Shaping a minibinder against SufU

A cysteine in a surface loop, flanked by a glycine and an alanine, is the landmark of this site. It belongs to our target, the bacterial zinc-dependent sulfurtransferase SufU.

Here is the target: MDSLRELYQEVILDHGKNPRNFTTPDNATNKALGNNPLCGDQLTVYLKVDSGFVEDVSFIGHGCAISIASASMMTEFIKGKSEDEIKQIFNKFHEMCTDEGIDKGSIEELEKLQVLSGVREYPTRVKCATLPWHTLLAALAGEKEVTTE

And here is the starting minibinder, 93 residues long: DLEDFEDEGFLIIYFTGVDIDGNEVYTYDVIYPKENLEAHIYINLKKKKASVAIDNKTSKLAKSKYKVDEDDDVEDIVEKLIKKLIKLFKAQQ

Computed backbone of the complex, before any changes:
Amino acid sequence: MDSLRELYQEVILDHGKNPRNFTTPDNATNKALGNNPLCGDQLTVYLKVDSGFVEDVSFIGHGCAISIASASMMTEFIKGKSEDEIKQIFNKFHEMCTDEGIDKGSIEELEKLQVLSGVREYPTRVKCATLPWHTLLAALAGEKEVTTE
Amino acid sequence: DLEDFEDEGFLIIYFTGVDIDGNEVYTYDVIYPKENLEAHIYINLKKKKASVAIDNKTSKLAKSKYKVDEDDDVEDIVEKLIKKLIKLFKAQQ
């Protein structure tokens, strides 16, 4: 009956309207542009990487509330982490968004990000939720641009 | 008036972002659970463009593009687009 309303929980509304780390930094070491051609979402992710750790992360651009909220929460979650940790987090996040996971322990490790699990019922929303993360990985890899399918 | 749509059960989420050229971009997510309707509105007055992407549950995204004027009122554009969405959705019922 109200399944779409269940996806748009208060945490998603907050981060979609008031994204954290929404700025162009002065001192980025890495950046990448991410595009979602289905919705037209376009985000640039900026990183300051030092000694294999992401010291700072921010983003700017435009997109649907799901992509903006996902980017906002991503920047809070991955700050201070290594590339390997970030890849592991994204694998869990992607599995949550695309498959019905059976490993509740792994999903609990996603903390606030779990609010995005409802996107698995909406295939186009999966692209919105994962765009910031694909962009983050492209920035870490030194790639200038990524487009989600 | 957008408040009238919210009183009817629409959830409207707006955000002012930027495009790659630094122009302000106005986006509206328009969700109407009663009709299983979700639409994503994009407006760039500097580039004189607007678009609407309709997301149904079948993984299909229907996208329409519109030309707008640089001095148009964003809220007026959004109201017109929502009214069009309602008509199109009801015509398919």

Every structure and every effect on binding here is computed, and none is measured. Our landmark is the target's Cys64, and the binder meets this face with its strands and loops. Each step edits the reference, meaning the best design so far, and is compared with it.

1. We begin with F15W+I31L. The binder's Phe15, in a loop, rests on the target's Pro19, Phe22 and Ile68, while Ile31, on the second strand, lies against the target's Leu4 and Tyr8. The result is expected to be a much weaker binder, so the starting design stays. The tryptophan leaves Pro19 and Phe22 for the target's Gly63, Cys64 and Ala65, and the leucine loses Leu4. Both edits disturb hydrophobic contacts, and either could be responsible.

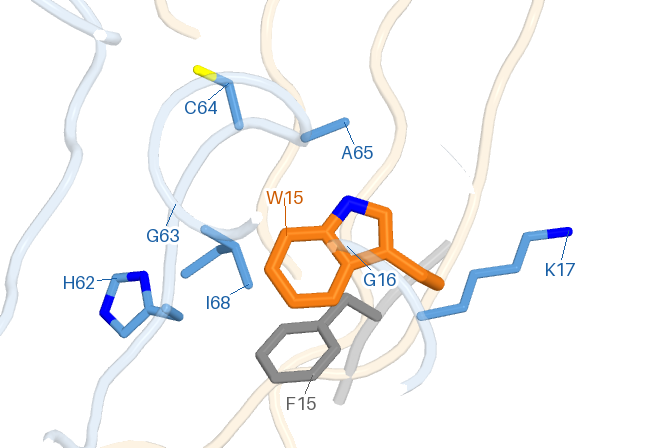
F15W near the target's Gly63, Cys64, Ala65 and Ile68, with the old side chain gray, the new one orange and target residues blue. Here and below, any dashes link polar atoms that lie close in one sampled model; the discussion ignores those that don't recur across predictions.

2. Next is I31L+T58V. The binder's Ile31 again starts on the target's Leu4 and Tyr8, and its loop residue Thr58 has no lasting contact. We expect a weaker binder and keep the reference. Leucine retains both partners, and valine finds none. Isoleucine's branched shape may suit the strand better, but the direct contacts do not explain the loss.

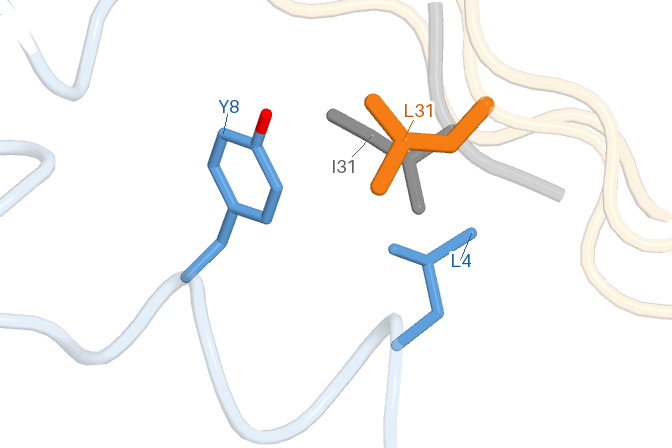
I31L beside the target's Leu4 and Tyr8.

3. Now consider N36G+A53Y. Asn36, on the binder's third strand, only grazes the target's Leu4, and Ala53, on the fourth, makes no regular contact. This design is expected to be a stronger binder and becomes the reference. Glycine remains marginal, whereas tyrosine reaches the target's Leu38, Cys39 and Gly40. Covering that loop with a broad ring plausibly helps, although the two edits are not tested apart.

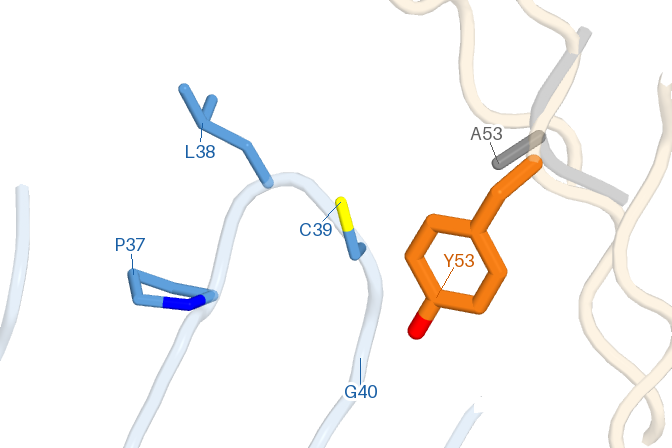
A53Y at the target's Pro37, Leu38, Cys39 and Gly40.

4. In I20A+Y53E, the binder gives up Ile20, a loop residue touching the target's Leu33, and Tyr53, which covers the target's Leu38 to Gly40. A weaker binder is expected, and neither edit is kept. Alanine makes a backbone hydrogen bond to the target's Gln42, and glutamate merely brushes Leu38 and Cys39. The likely cost is lost nonpolar packing at one or both positions.

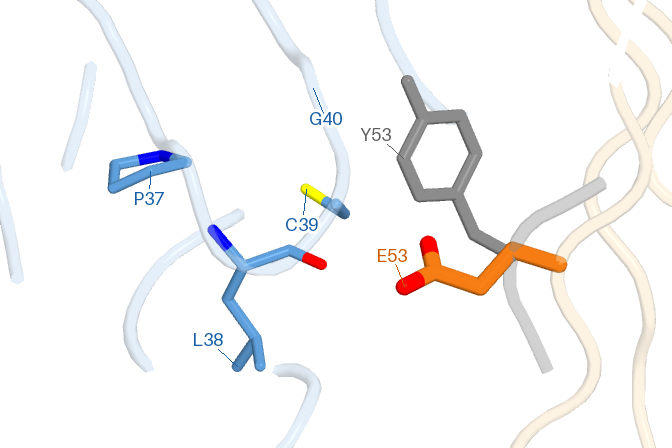
Y53E alongside the target's Leu38, Cys39 and Gly40.

5. D19V+V25H alters two binder loop residues. Asp19 skims the target's Gln42 and His62, and Val25 leans on that same histidine. The pair is expected to give a far weaker binder and is dropped. The new histidine still meets His62, but valine has no stable partner, and the binder's Val18 loses its backbone hydrogen bond with the target's Gly61. That suggests the loop has slipped out of alignment.

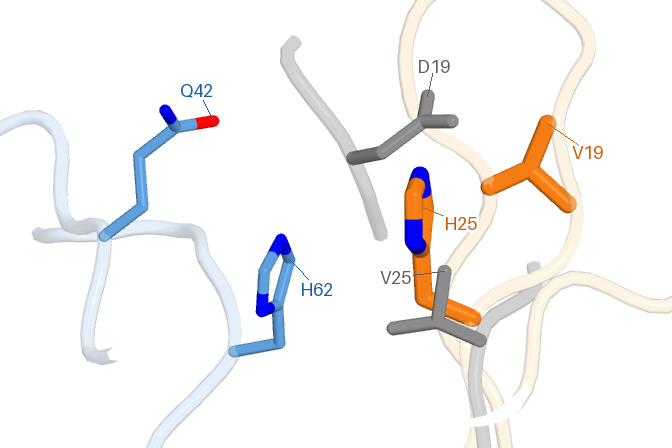
V25H and D19V near the target's Gln42 and His62.

6. With F15W+L61D, we replace the binder's Phe15, on the target's Pro19, Phe22 and Ile68, and its fifth-strand Leu61, on the target's Leu38 and Thr124. The reference holds, because this is expected to be a weaker binder. Tryptophan again abandons Pro19 and Phe22, this time touching the target's Lys17, His62 and Ile68 and hydrogen bonding to the Gly63 backbone. Aspartate keeps only Leu38. The larger ring may fit poorly, and a charge against leucine is probably unwelcome too.

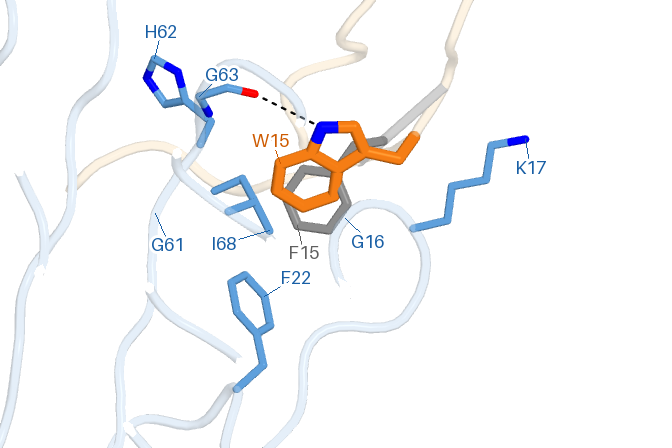
F15W among the target's Lys17, His62, Gly63 and Ile68.

7. F15Y+S59D adds a hydroxyl to that same Phe15 and replaces Ser59, which sits on the binder's fifth strand at the fringe of the target's Pro123 and Thr124. Here we expect a much weaker binder, and the reference is unchanged. Tyrosine hydrogen bonds to the target's backbone at Gly63, Cys64 and Ala65 but leaves all of phenylalanine's partners. Aspartate has no consistent contact. The new bonds may not repay the lost packing and the cost of shedding water.

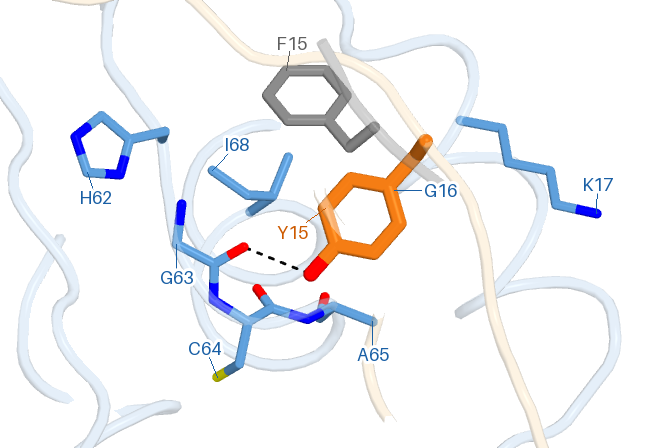
F15Y with the target's Gly16, Lys17, Gly63, Cys64 and Ala65.

8. We turn to L11V+E38R. Leu11, on the binder's first strand, touches the target's Tyr8. Glu38, on its third, hydrogen bonds to that tyrosine and rests on the target's Leu4. The variant is expected to be a weaker binder and is set aside. The shorter valine loses contact, and arginine lands against the target's Arg125. Repulsion between the positive charges is a likely contributor, along with the lost Tyr8 contacts.

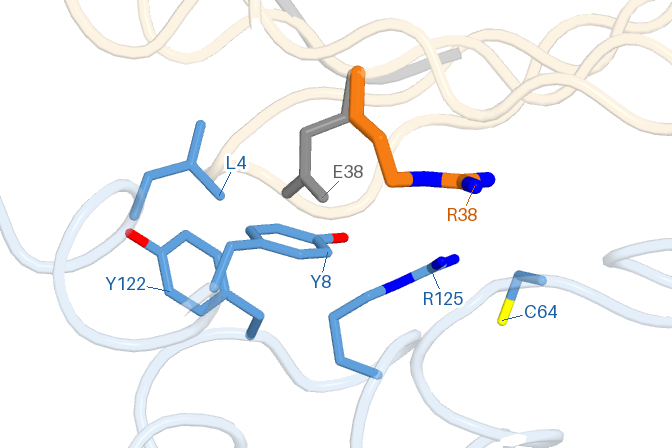
E38R near the target's Leu4, Tyr8 and Arg125.

9. F15L+E38M takes the binder's Phe15 from the target's Pro19, Phe22 and Ile68, and its Glu38 from the target's Leu4 and Tyr8. A stronger binder is expected, and both edits enter the reference. Leucine settles on the target's Gly16, Cys64 and Ala65. Next door, the binder's Thr16 now hydrogen bonds to the backbone of the target's Gly16 and Lys17 and touches Pro19. Methionine spans the target's Leu4, Tyr122 and Arg125. The smaller leucine may let the loop come closer, while methionine offers flexible, uncharged packing, but we cannot divide the credit.

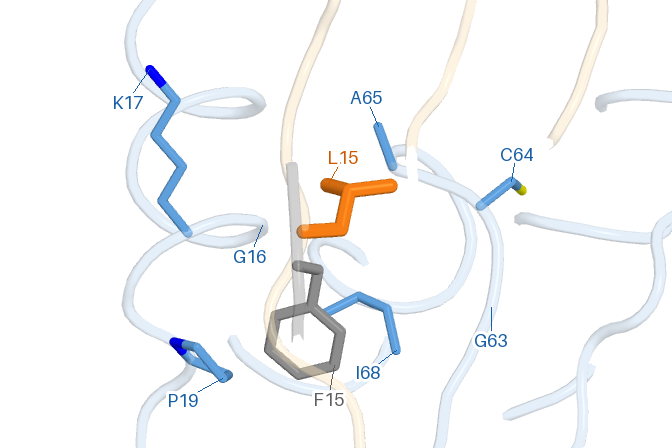
F15L by the target's Gly16, Cys64 and Ala65.

10. Take L11M+N44F. The binder's Leu11 now lies on the target's Arg5, and Asn44, on its third strand, has no persistent partner. This is expected to be about as strong a binder as the reference, which stays. Methionine adds the target's Tyr8, and phenylalanine reaches its His62. Extra contact evidently need not improve the prediction.

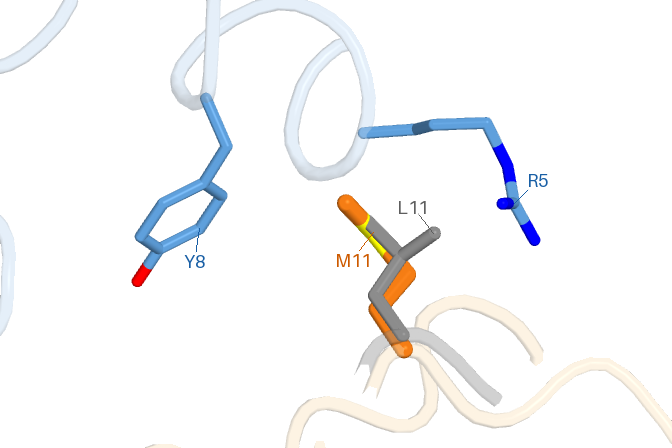
L11M next to the target's Arg5 and Tyr8.

11. L11M+Y14F changes two residues on the binder's first strand: Leu11, on the target's Arg5, and Tyr14, which hardly meets the target's Lys17. We expect neither a stronger nor a weaker binder, so nothing is adopted. Methionine again picks up Tyr8, and phenylalanine stays peripheral. The binder's Thr16 loses its hydrogen bonds to the target's Gly16 and Lys17, so these appear dispensable, or are offset by new packing nearby.

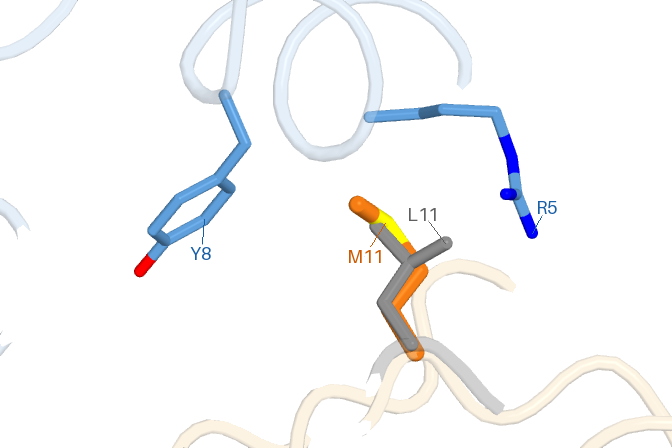
L11M against the target's Arg5 and Tyr8.

12. For L15Y+H40S, the binder's Leu15 starts on the target's Gly16, Cys64 and Ala65, and its third-strand His40 on the target's Gly63. The outcome is expected to be a weaker binder, and we retain the reference. Tyrosine hydrogen bonds to the backbone of Gly63 and Ala65, but the binder's Thr16 loses its hold on the target's Gly16, Lys17 and Pro19. Serine scarcely reaches the target. Crowding at position 15 would fit the earlier aromatic edits, though losing histidine may also matter.

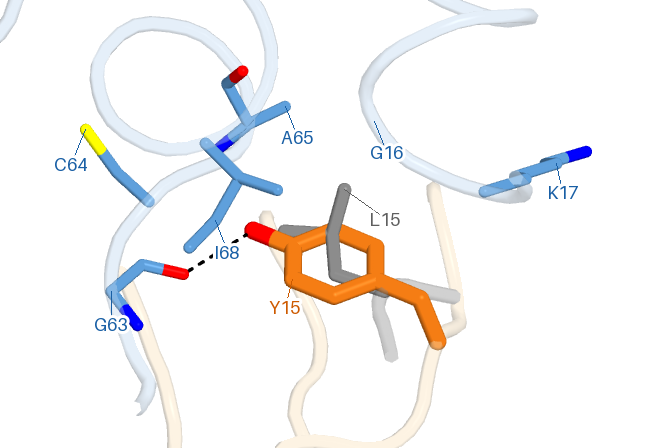
L15Y near the target's Lys17, Gly63, Cys64 and Ala65.

13. Next comes V18I+D55F. The binder's loop residue Val18 contacts the target's Phe22 and Ile60 and pairs with the Gly61 backbone. Asp55, on its fourth strand, hydrogen bonds to the target's Thr124 and forms a salt bridge with Arg125. A binder of similar strength is expected, leaving the reference in place. Isoleucine preserves valine's contacts, and phenylalanine lies across the target's Leu38, Cys39, Thr124 and Arg125. Packing may compensate for the missing polar bonds.

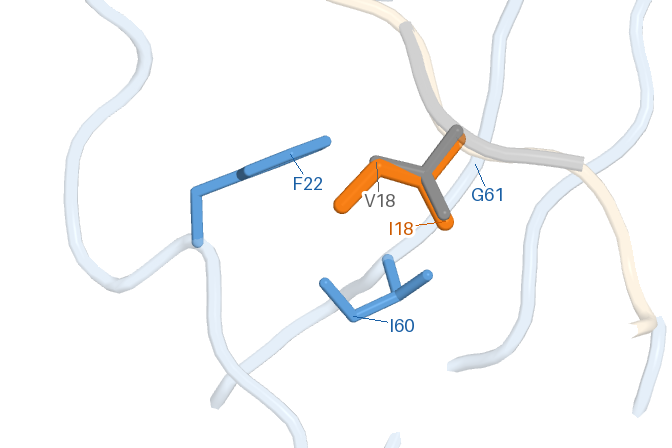
V18I beside the target's Phe22, Ile60 and Gly61.

14. L15T+D55K replaces the binder's Leu15, on the target's Gly16, Cys64 and Ala65, and its Asp55, paired with the target's Thr124 and Arg125. The design is expected to be an equally strong binder, more or less, and is not carried forward. Threonine keeps Gly16 and Ala65 and hydrogen bonds to the target's Gly63 backbone. Lysine touches the target's Cys39, Thr124 and Arg125, despite sharing arginine's charge. A compact polar residue seems acceptable at 15, and the salt bridge looks optional.

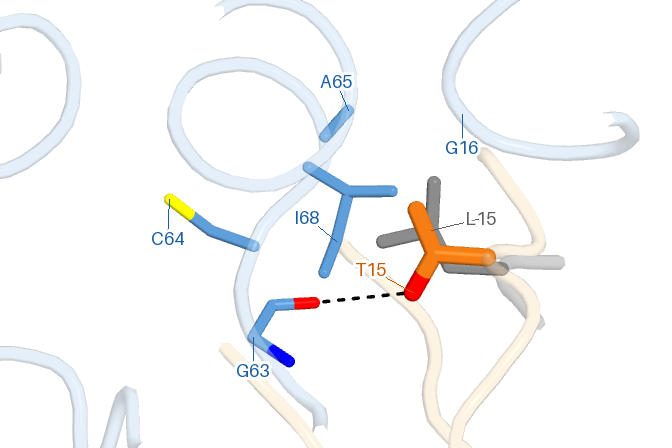
L15T with the target's Gly16, Gly63 and Ala65.

15. In Y14G+V25Q, the binder's Tyr14 starts at the edge of the target's Lys17, and its Val25 on the target's His62. We expect a comparably strong binder, and the reference stands. Glycine is as marginal as tyrosine was, and glutamine maintains the His62 contact. The interface apparently needs neither the ring at 14 nor valine specifically at 25.

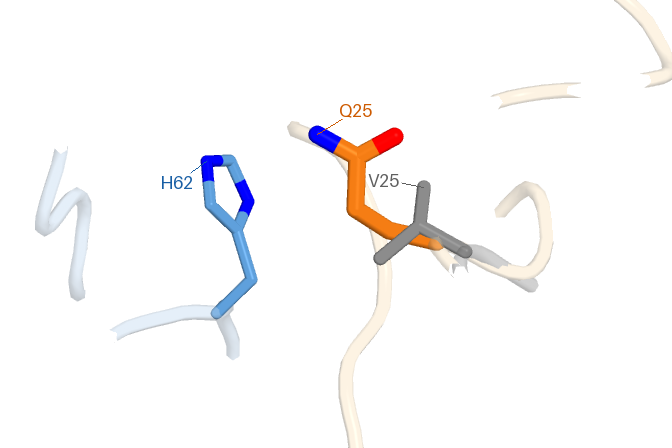
V25Q at the target's His62.

The best design is therefore the one from step 9, carrying F15L+N36G+E38M+A53Y. It is expected to be a much stronger binder than the start, and its interface is predicted with confidence.

Its sequence is: DLEDFEDEGFLIIYLTGVDIDGNEVYTYDVIYPKEGLMAHIYINLKKKKASVYIDNKTSKLAKSKYKVDEDDDVEDIVEKLIKKLIKLFKAQQ

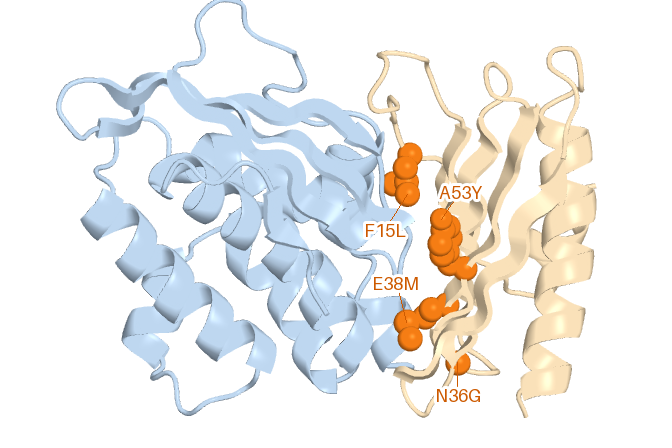
The whole final complex, with the target pale blue, the binder pale orange and side chains that differ from the start as orange spheres.

So what does SufU want? The predictions favor a compact side chain, such as leucine, at binder position 15 beside the target's Cys64. They favor uncharged methionine at 38, across the target's Leu4, Tyr122 and Arg125, and tyrosine at 53, over its Cys39 and Gly40. Each preference comes from paired edits.

Around these, the favored design keeps the binder's Ile13 and Ile31 on the target's Tyr8, and its Asp29 bonded to the target's Ala65 backbone. A branched hydrophobic residue at 18 covers the target's Phe22 and Ile60 while pairing with Gly61. Binder positions 14 and 55 appear tolerant.

Designs fare worse in the predictions with tryptophan or tyrosine at 15, leucine at 31, arginine at 38, or acidic residues at 53, 59 or 61. They also fare worse with D19V+V25H, which loses the backbone pairing with the target's Gly61.